Scientist: The target is 8-oxo-dGTP diphosphatase from Pseudomonadota, possibly just one domain of it: MISEASPVWIHVVAAVIYNSRQQILLAQRPLHKHQGGKWEFPGGKVEPHELATTALKRELWEELGIEADLATMRPLIEIKHSYPDKNICLDVWTVYQFQHEPIGRERQVIAWFELAELANLDFPAANQPILQKLFAQMS

The starting design is a 79-residue minibinder: MTITEEAEEMAKMSKEERLEKVKKLAEEGYDRLFQIIANYLIIKARAKGNQEKLLKAQDMFHKDPSLETAEEILKLIDQ

Co-folded model of the target and the binder:
Amino acid sequence: MISEASPVWIHVVAAVIYNSRQQILLAQRPLHKHQGGKWEFPGGKVEPHELATTALKRELWEELGIEADLATMRPLIEIKHSYPDKNICLDVWTVYQFQHEPIGRERQVIAWFELAELANLDFPAANQPILQKLFAQMS
Amino acid sequence: MTITEEAEEMAKMSKEERLEKVKKLAEEGYDRLFQIIANYLIIKARAKGNQEKLLKAQDMFHKDPSLETAEEILKLIDQ
């Protein structure tokens, strides 16, 4: 007698990446993808049995060509969403140290923004708690 | 120079100087050139929210990463 049913969760990591000017790196979703043209925090899915910080380091290398410093990654917020077809855990970390210049290795636009500028950018609604967390830390 | 620094420098150039800079940067690779041009457009658009041009530029470059496309994007920005 073995229970096989468990909710399928998609574990996603994302990074708030700071430079020395305290600006935040964002990537713009390609036009042809879901929610194309919106801005997002770099990241991706966590693989089975992969630590969140390991997954984030791997995703940042793949997408941006940077080597993030695992020792300086700090958890920021965890966000859980239920959609009609899936459950998502969005696990958000800050990244302050990395090597190499970021470049959009998937031909996505990337750019550095002041924190205050994020209020004027178009983000997926699911990312709004990240913005609220960041703005709350200003004070 | 970083991508951001290159884009800031392009914002200080004349139209003719930007075109020449684009030709030189193209010799070093189109992915970096695209990021520089996109960041220049972001600088130009900040006060006006010029996202439609940025999305069009992204689509154009995604379809054809070439010097000709880079020059067309630059003309779109500099209209």
């Amino acid at each position: 007698m073995i229970s096989e049913a468990s909710p399928v969760w998609i574990h996603v990591v994302a990074a708030v990446i700071y430079n020395s000017r305290q600006q935040i790196l964002l990537a713009q979703r390609p036009l042809h993808k879901h929610q194309g043209g919106k801005w997002e925090f770099p990241g991706g899915k966590v693989e089975p049995h992969e630590l969140a910080t390991t997954a984030l380091k791997r995703e940042l290398w793949e997408e941006l060509g940077i080597e993030a410093d695992l020792a300086t990654m700090r958890p920021l917020i965890e966000i859980k969403h239920s959609y009609p077809d899936k459950n998502i855990c969005l696990d958000v970390w800050t990244v302050y140290q990395f090597q190499h210049e970021p470049i959009g290795r998937e031909r996505q636009v990337i750019a550095w923004f002041e924190l205050a500028e994020l209020a004027n950018l178009d983000f997926p609604a699911a990312n709004q708690p990240i913005l609220q967390k960041l703005f709350a830390q200003m004070s | 120079m970083t991508i951001t620094e290159e884009a800031e420098e392009m914002a200080k150039m004349s139209k003719e100087e930007r075109l020449e800079k684009v030709k030189k940067l193209a010799e070093e690779g189109y992915d970096r050139l695209f990021q520089i041009i996109a960041n220049y457009l972001i600088i130009k658009a900040r006060a006006k929210g010029n996202q439609e041009k940025l999305l069009k530029a992204q689509d154009m470059f995604h379809k054809d990463p070439s010097l000709e496309t880079a020059e067309e994007i630059l003309k779109l920005i500099d209209q």

Where does it sit?

Colleague: The structures and outcomes here are all model predictions, with no binding measurements behind them. The binder's third helix lies along the target's Q108 to F113 stretch. Its first helix reaches the target's R21 and E101, and its fourth meets the target's L31, G37 and W39.

Scientist: What happens in round 1, with T4Q and H62Q?

Colleague: The pair is predicted to be beneficial and becomes the current lead. In the first helix, T4 only grazes the target's W112, whereas the longer Q4 packs against it and hydrogen-bonds to the target's Q23. Position 62, in the fourth helix, stays on the fringe. Q4 is the likelier contributor, but neither change is tested alone.

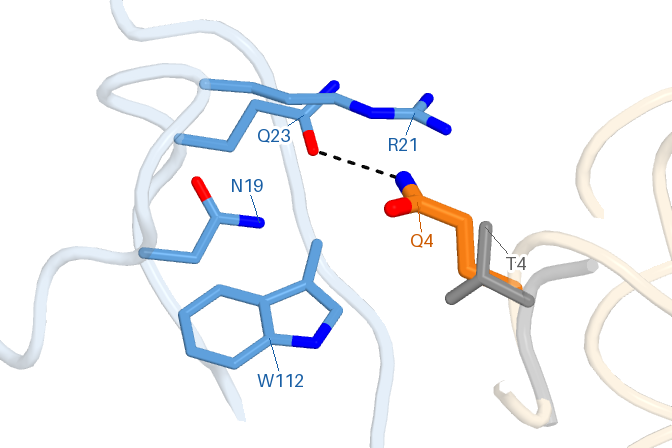
T4Q near the target's N19, R21, Q23 and W112, with the old side chain gray, the new one orange and target residues blue. Each close-up shows one of several predicted models, with close polar atoms joined by dashes; the text goes by what most predictions agree on, which may be fewer bonds.

Scientist: Round 2 tries Q4E. How does that fare?

Colleague: It is predicted to be deleterious, so Q4 stays. Glutamate packs on the target's W112 and hydrogen-bonds to it, but loses Q23 and brings a negative charge near the target's E101. The binder's E8 also loses its salt bridge to R21. With the shape so similar, charge is the probable culprit.

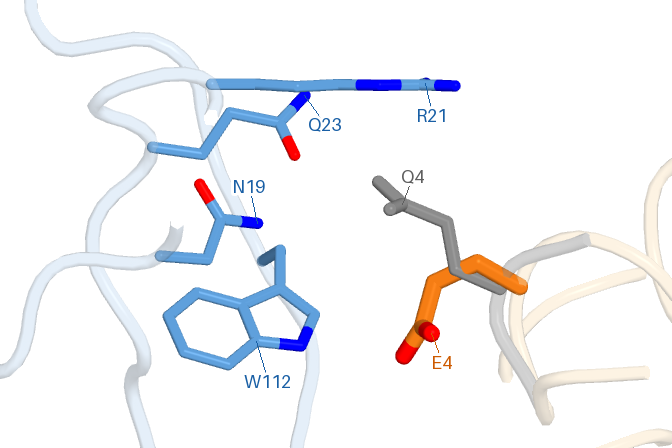
Q4E with the target's R21, Q23 and W112.

Scientist: And I3V with D31Q, in round 3?

Colleague: Together they are predicted to be deleterious, and both are dropped. V3 keeps isoleucine's packing and backbone hydrogen bond with the target's E101. In the third helix, D31 gives up a salt bridge to the target's R107, while Q31 touches I103 and bonds to the G104 backbone. The lost charge pair may matter most, though the smaller valine could contribute.

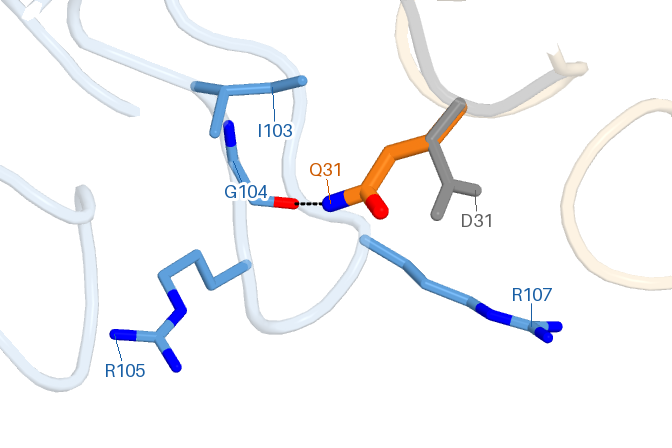
D31Q among the target's I103, G104 and R107.

Scientist: Round 4 combines R32M and R46L.

Colleague: That combination is predicted to be deleterious, leaving the current lead in place. M32 rests on the target's I103 but cannot keep arginine's salt bridge to E101. In the loop after the third helix, R46 pairs with the target's E117 and bonds to the W112 backbone, whereas leucine merely packs on F113. Hydrophobic contact seems a poor substitute, though the blame cannot be divided.

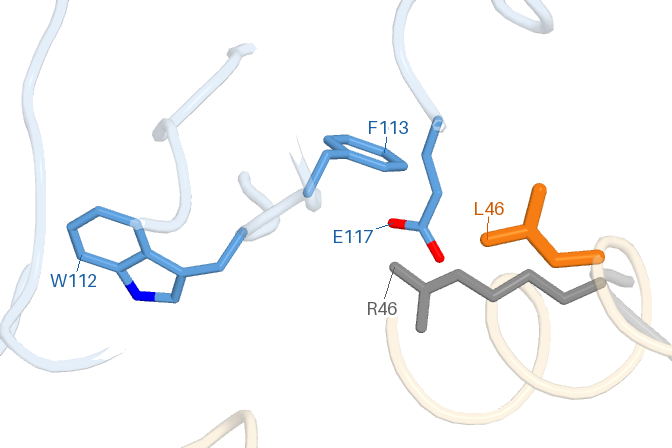
R46L beside the target's W112, F113 and E117.

Scientist: What about I42R in round 5?

Colleague: The change is predicted to be deleterious and is not kept. I42, in the third helix, packs against the target's W39 and F113. Arginine touches both, plus A111, but puts a charge on a hydrophobic patch. The binder's Q58 and Q62 gain hydrogen bonds, while Q4 and E8 lose contacts, which suggests the binder shifts to accommodate it.

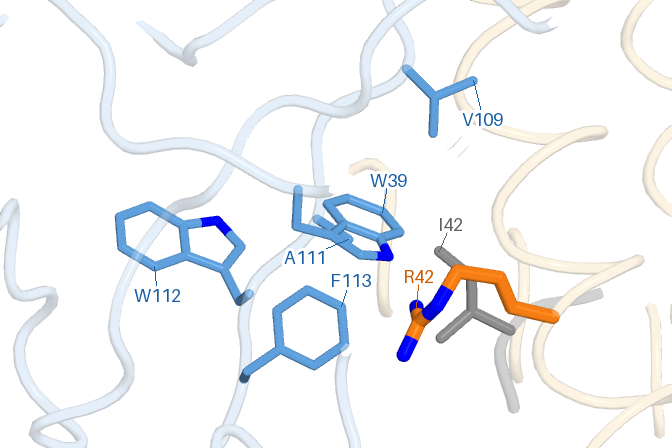
I42R against the target's W39, A111 and F113.

Scientist: Round 6 brings A47P. What follows?

Colleague: Proline is predicted to be beneficial, and this design becomes the current lead. A47 has no stable contact, and P47 just brushes the target's N120. Elsewhere, the binder's Q4 gains a hydrogen bond to R21, Q51 packs on G37, and L54 on Q28. Proline restricts the backbone, so it may steady this loop and seat the neighbouring helices better.

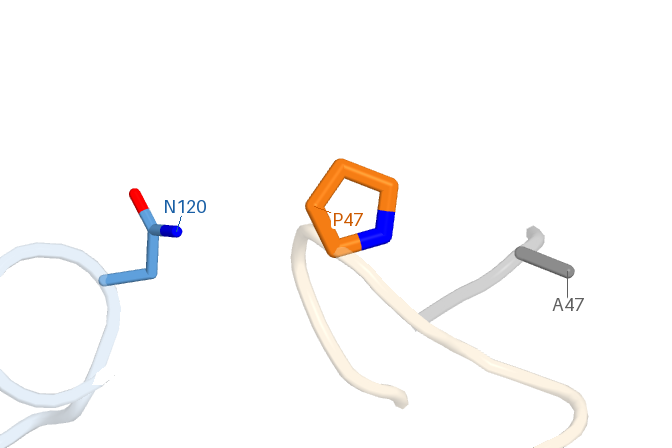
A47P near the target's N120, with the old binder overlaid on the new pose.

Scientist: How does Q51R do in round 7?

Colleague: It is predicted to be neutral, so Q51 remains. In the fourth helix, glutamine packs on the target's G37 and bonds to its backbone. Arginine keeps the packing, moves the bond to G36 and adds a salt bridge to D122. That bridge may only repay the cost of ordering a long, well-solvated side chain.

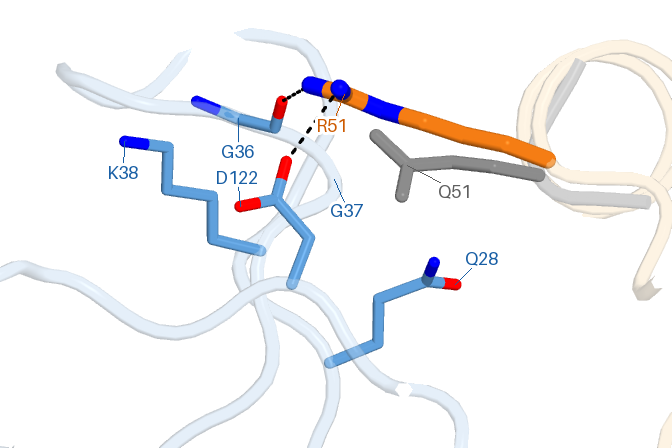
Q51R with the target's G36, G37 and D122.

Scientist: And L55Y in round 8?

Colleague: The effect is predicted to be neutral, and leucine stays. L55, a helical turn further along, packs on the target's G37. Tyrosine also reaches Q28 and L31 and bonds to the G37 backbone, but the binder's Q51 stops packing there. There seems to be room for a ring, with no net reward.

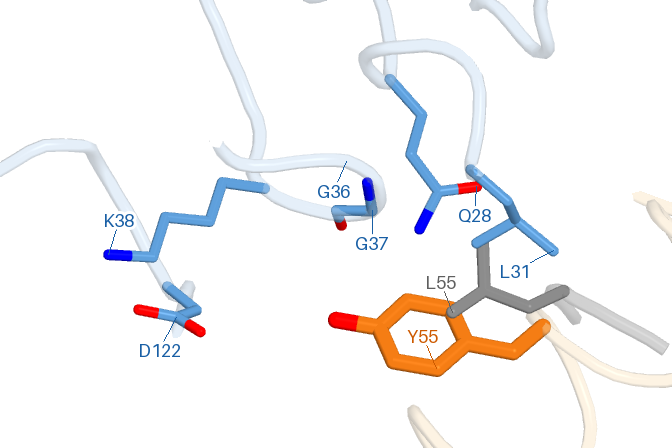
L55Y among the target's Q28, L31 and G37.

Scientist: Round 9 pairs T2Q with Q4Y.

Colleague: These are predicted to be strongly deleterious, and neither is carried forward. Near the binder's N terminus, Q2 packs on the target's E101, which threonine hardly reaches. Y4 packs on the target's R21 and W112 but lacks glutamine's hydrogen bonds to R21 and Q23. That loss is a plausible cause, although T2Q cannot be cleared.

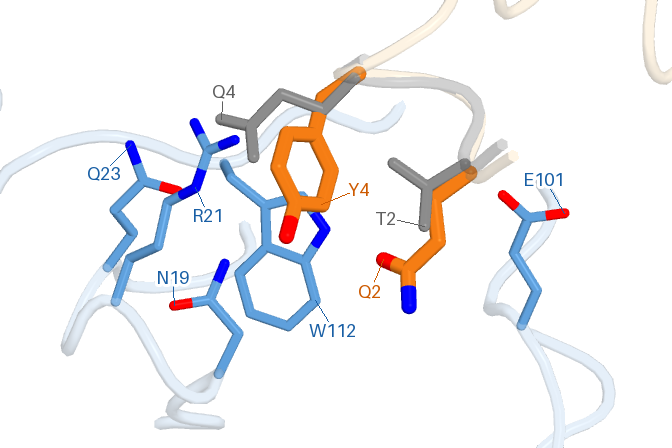
Q4Y and T2Q with the target's R21, Q23, E101 and W112.

Scientist: What does I42H do in round 10?

Colleague: Histidine is predicted to be strongly deleterious, so I42 stays. It keeps the target's F113 but loses W39, and the binder's L54 comes away from W39 and Q28 too. Small gains elsewhere do not compensate. Taken with arginine, this suggests the aromatic patch prefers a nonpolar side chain.

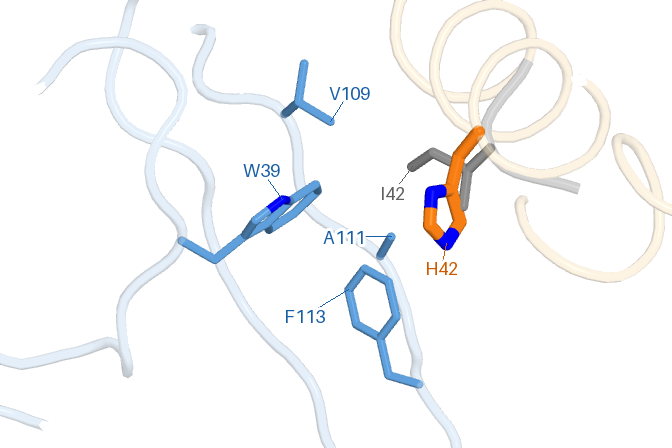
I42H facing the target's W39 and F113.

Scientist: Round 11 tries E68K. What is the verdict?

Colleague: This change is predicted to be beneficial and joins the current lead. Neither residue at this position in the fifth helix holds a contact with the target. The binder's Q51 trades its G37 packing for a hydrogen bond to Q28, while Q58 packs on V109 and D59 on L31. Any effect is presumably indirect, and the contacts do not reveal its route.

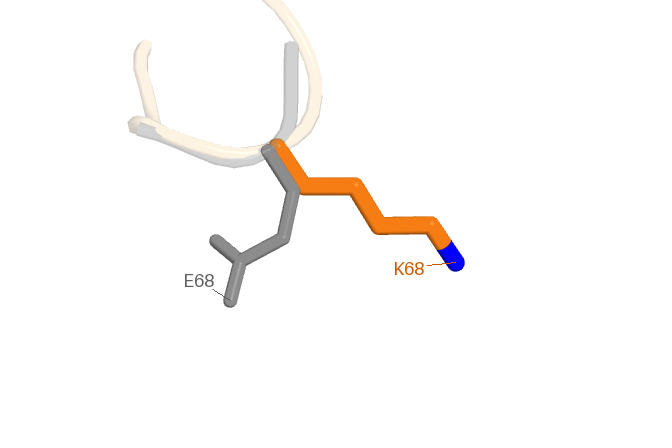
E68K, with no target residue close enough to be drawn.

Scientist: Round 12 returns to Q51R, now alongside K68.

Colleague: Again it is predicted to be neutral, and Q51 is retained. Hydrogen bonds to the target's Q28 and G37 backbone give way to one with the G36 backbone, plus packing on G37. No D122 salt bridge appears this time. The two polar side chains look like an even trade.

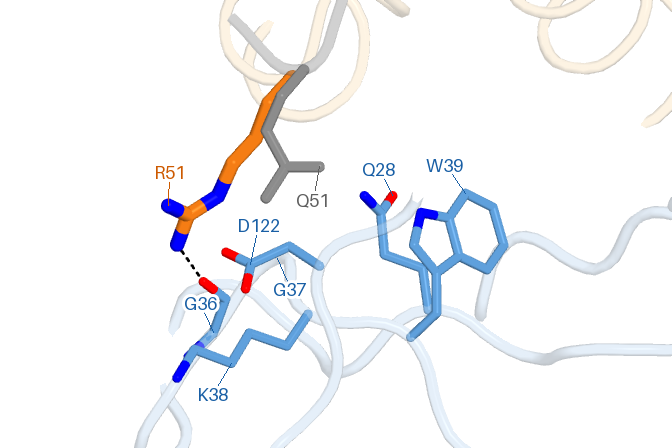
Q51R near the target's Q28, G36 and G37.

Scientist: And E71K in round 13?

Colleague: It is predicted to be deleterious, so E71 stays. This fifth-helix position has no lasting target contact with either residue, yet the binder's Q51 loses its bond to Q28 and D59 leaves L31. Why this charge reversal differs from E68K is unclear, but adding positive charge is no general recipe.

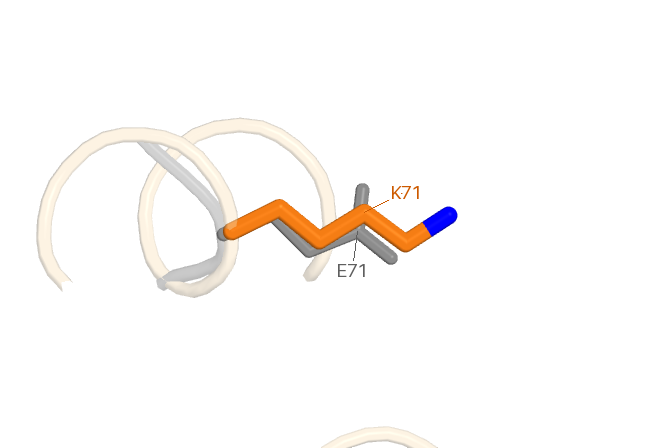
E71K, with no target residue within drawing range.

Scientist: What comes of Q58T in round 14?

Colleague: Threonine is predicted to be neutral, and the current lead stands. Q58, in the fourth helix, packs on the target's V109, while the shorter threonine only skims V109 and R107. The binder's D59 also loses L31. Both contacts therefore look dispensable here.

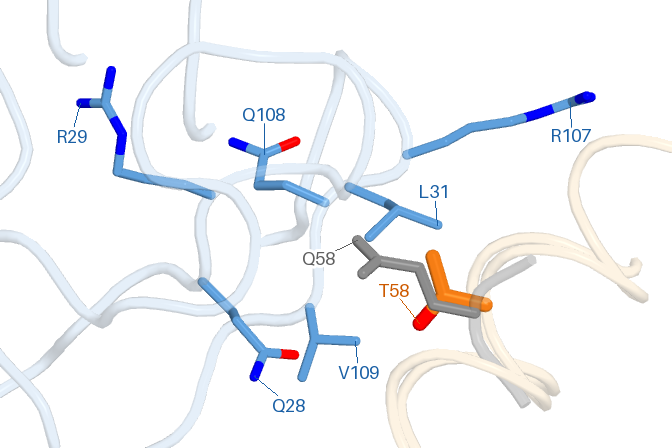
Q58T beside the target's L31, R107 and V109.

Scientist: Round 15 tries R46S.

Colleague: Serine is predicted to be deleterious, so R46 is kept. Its contacts with the target's E117 and W112 backbone vanish with nothing in their place, and the binder's Q51 and D59 lose contacts as well. This single change supports what round 4 suggests: the position benefits from arginine's reach and charge.

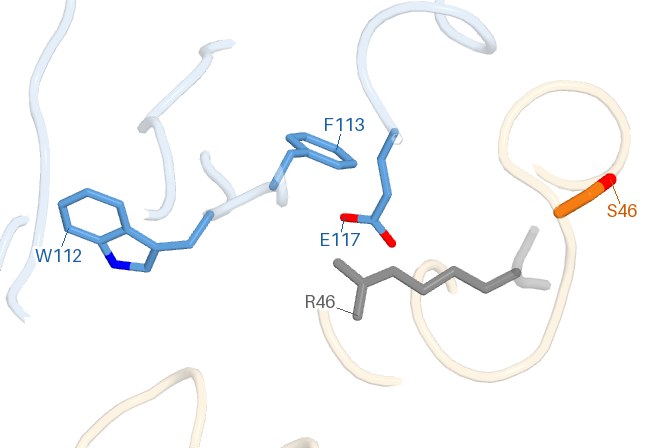
R46S with the target's W112, F113 and E117.

Scientist: How about E8P with R32K, in round 16?

Colleague: The two are predicted to be strongly deleterious and are discarded. P8 loses the salt bridge to the target's R21, and K32 keeps the one to E101 but leaves I103. The binder's Q4 and R46 also lose hydrogen bonds. Proline lacks the backbone NH a helix needs, so distortion of the first helix is plausible, though lysine may share the blame.

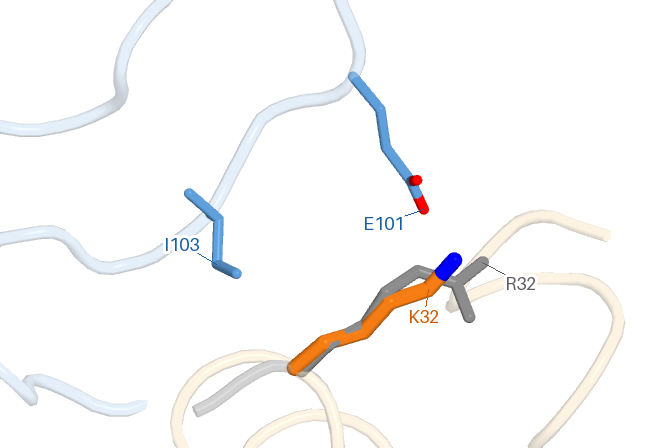
R32K next to the target's E101 and I103.

Scientist: Which design comes out best overall?

Colleague: The one from round 11, carrying T4Q, H62Q, A47P and E68K. It is predicted to be far better than the start, with a confidently modelled interface in which P47 makes a backbone hydrogen bond to the target's N120. Its sequence is: MTIQEEAEEMAKMSKEERLEKVKKLAEEGYDRLFQIIANYLIIKARPKGNQEKLLKAQDMFQKDPSLKTAEEILKLIDQ

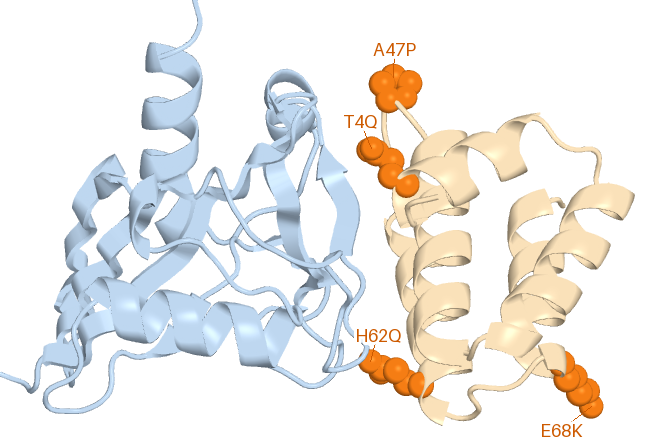
The whole final complex, with the target pale blue, the binder pale orange and side chains that differ from the start as orange spheres.

Scientist: So what does this target want from a binder?

Colleague: The predictions favor a hydrophobic centre with polar anchors around it. The binder's I42 covers the target's W39 and F113, with L54 also on W39, and F34 and A38 on V109. The amides of the binder's Q35 and N39 hydrogen-bond to the target's backbone around I110. Apart from I42, these central positions go untested.

At the edges, the predictions favor an uncharged amide at binder position 4, facing R21, Q23 and W112, and arginine at 46, facing E117. The binder's E8, D31 and R32 complement the target's R21, R107 and E101, although their value is seen only through paired changes. Proline suits the loop at 47, and lysine helps at 68 for unclear reasons. Positions 51, 55 and 58 tolerate the alternatives tried, without gain.

The predictions argue against polar or charged residues at 42, glutamate at 4, shortening R46 and lysine at 71. Less certainly, they also disfavor tyrosine at 4, proline within the first helix, and giving up the existing salt bridges for extra packing.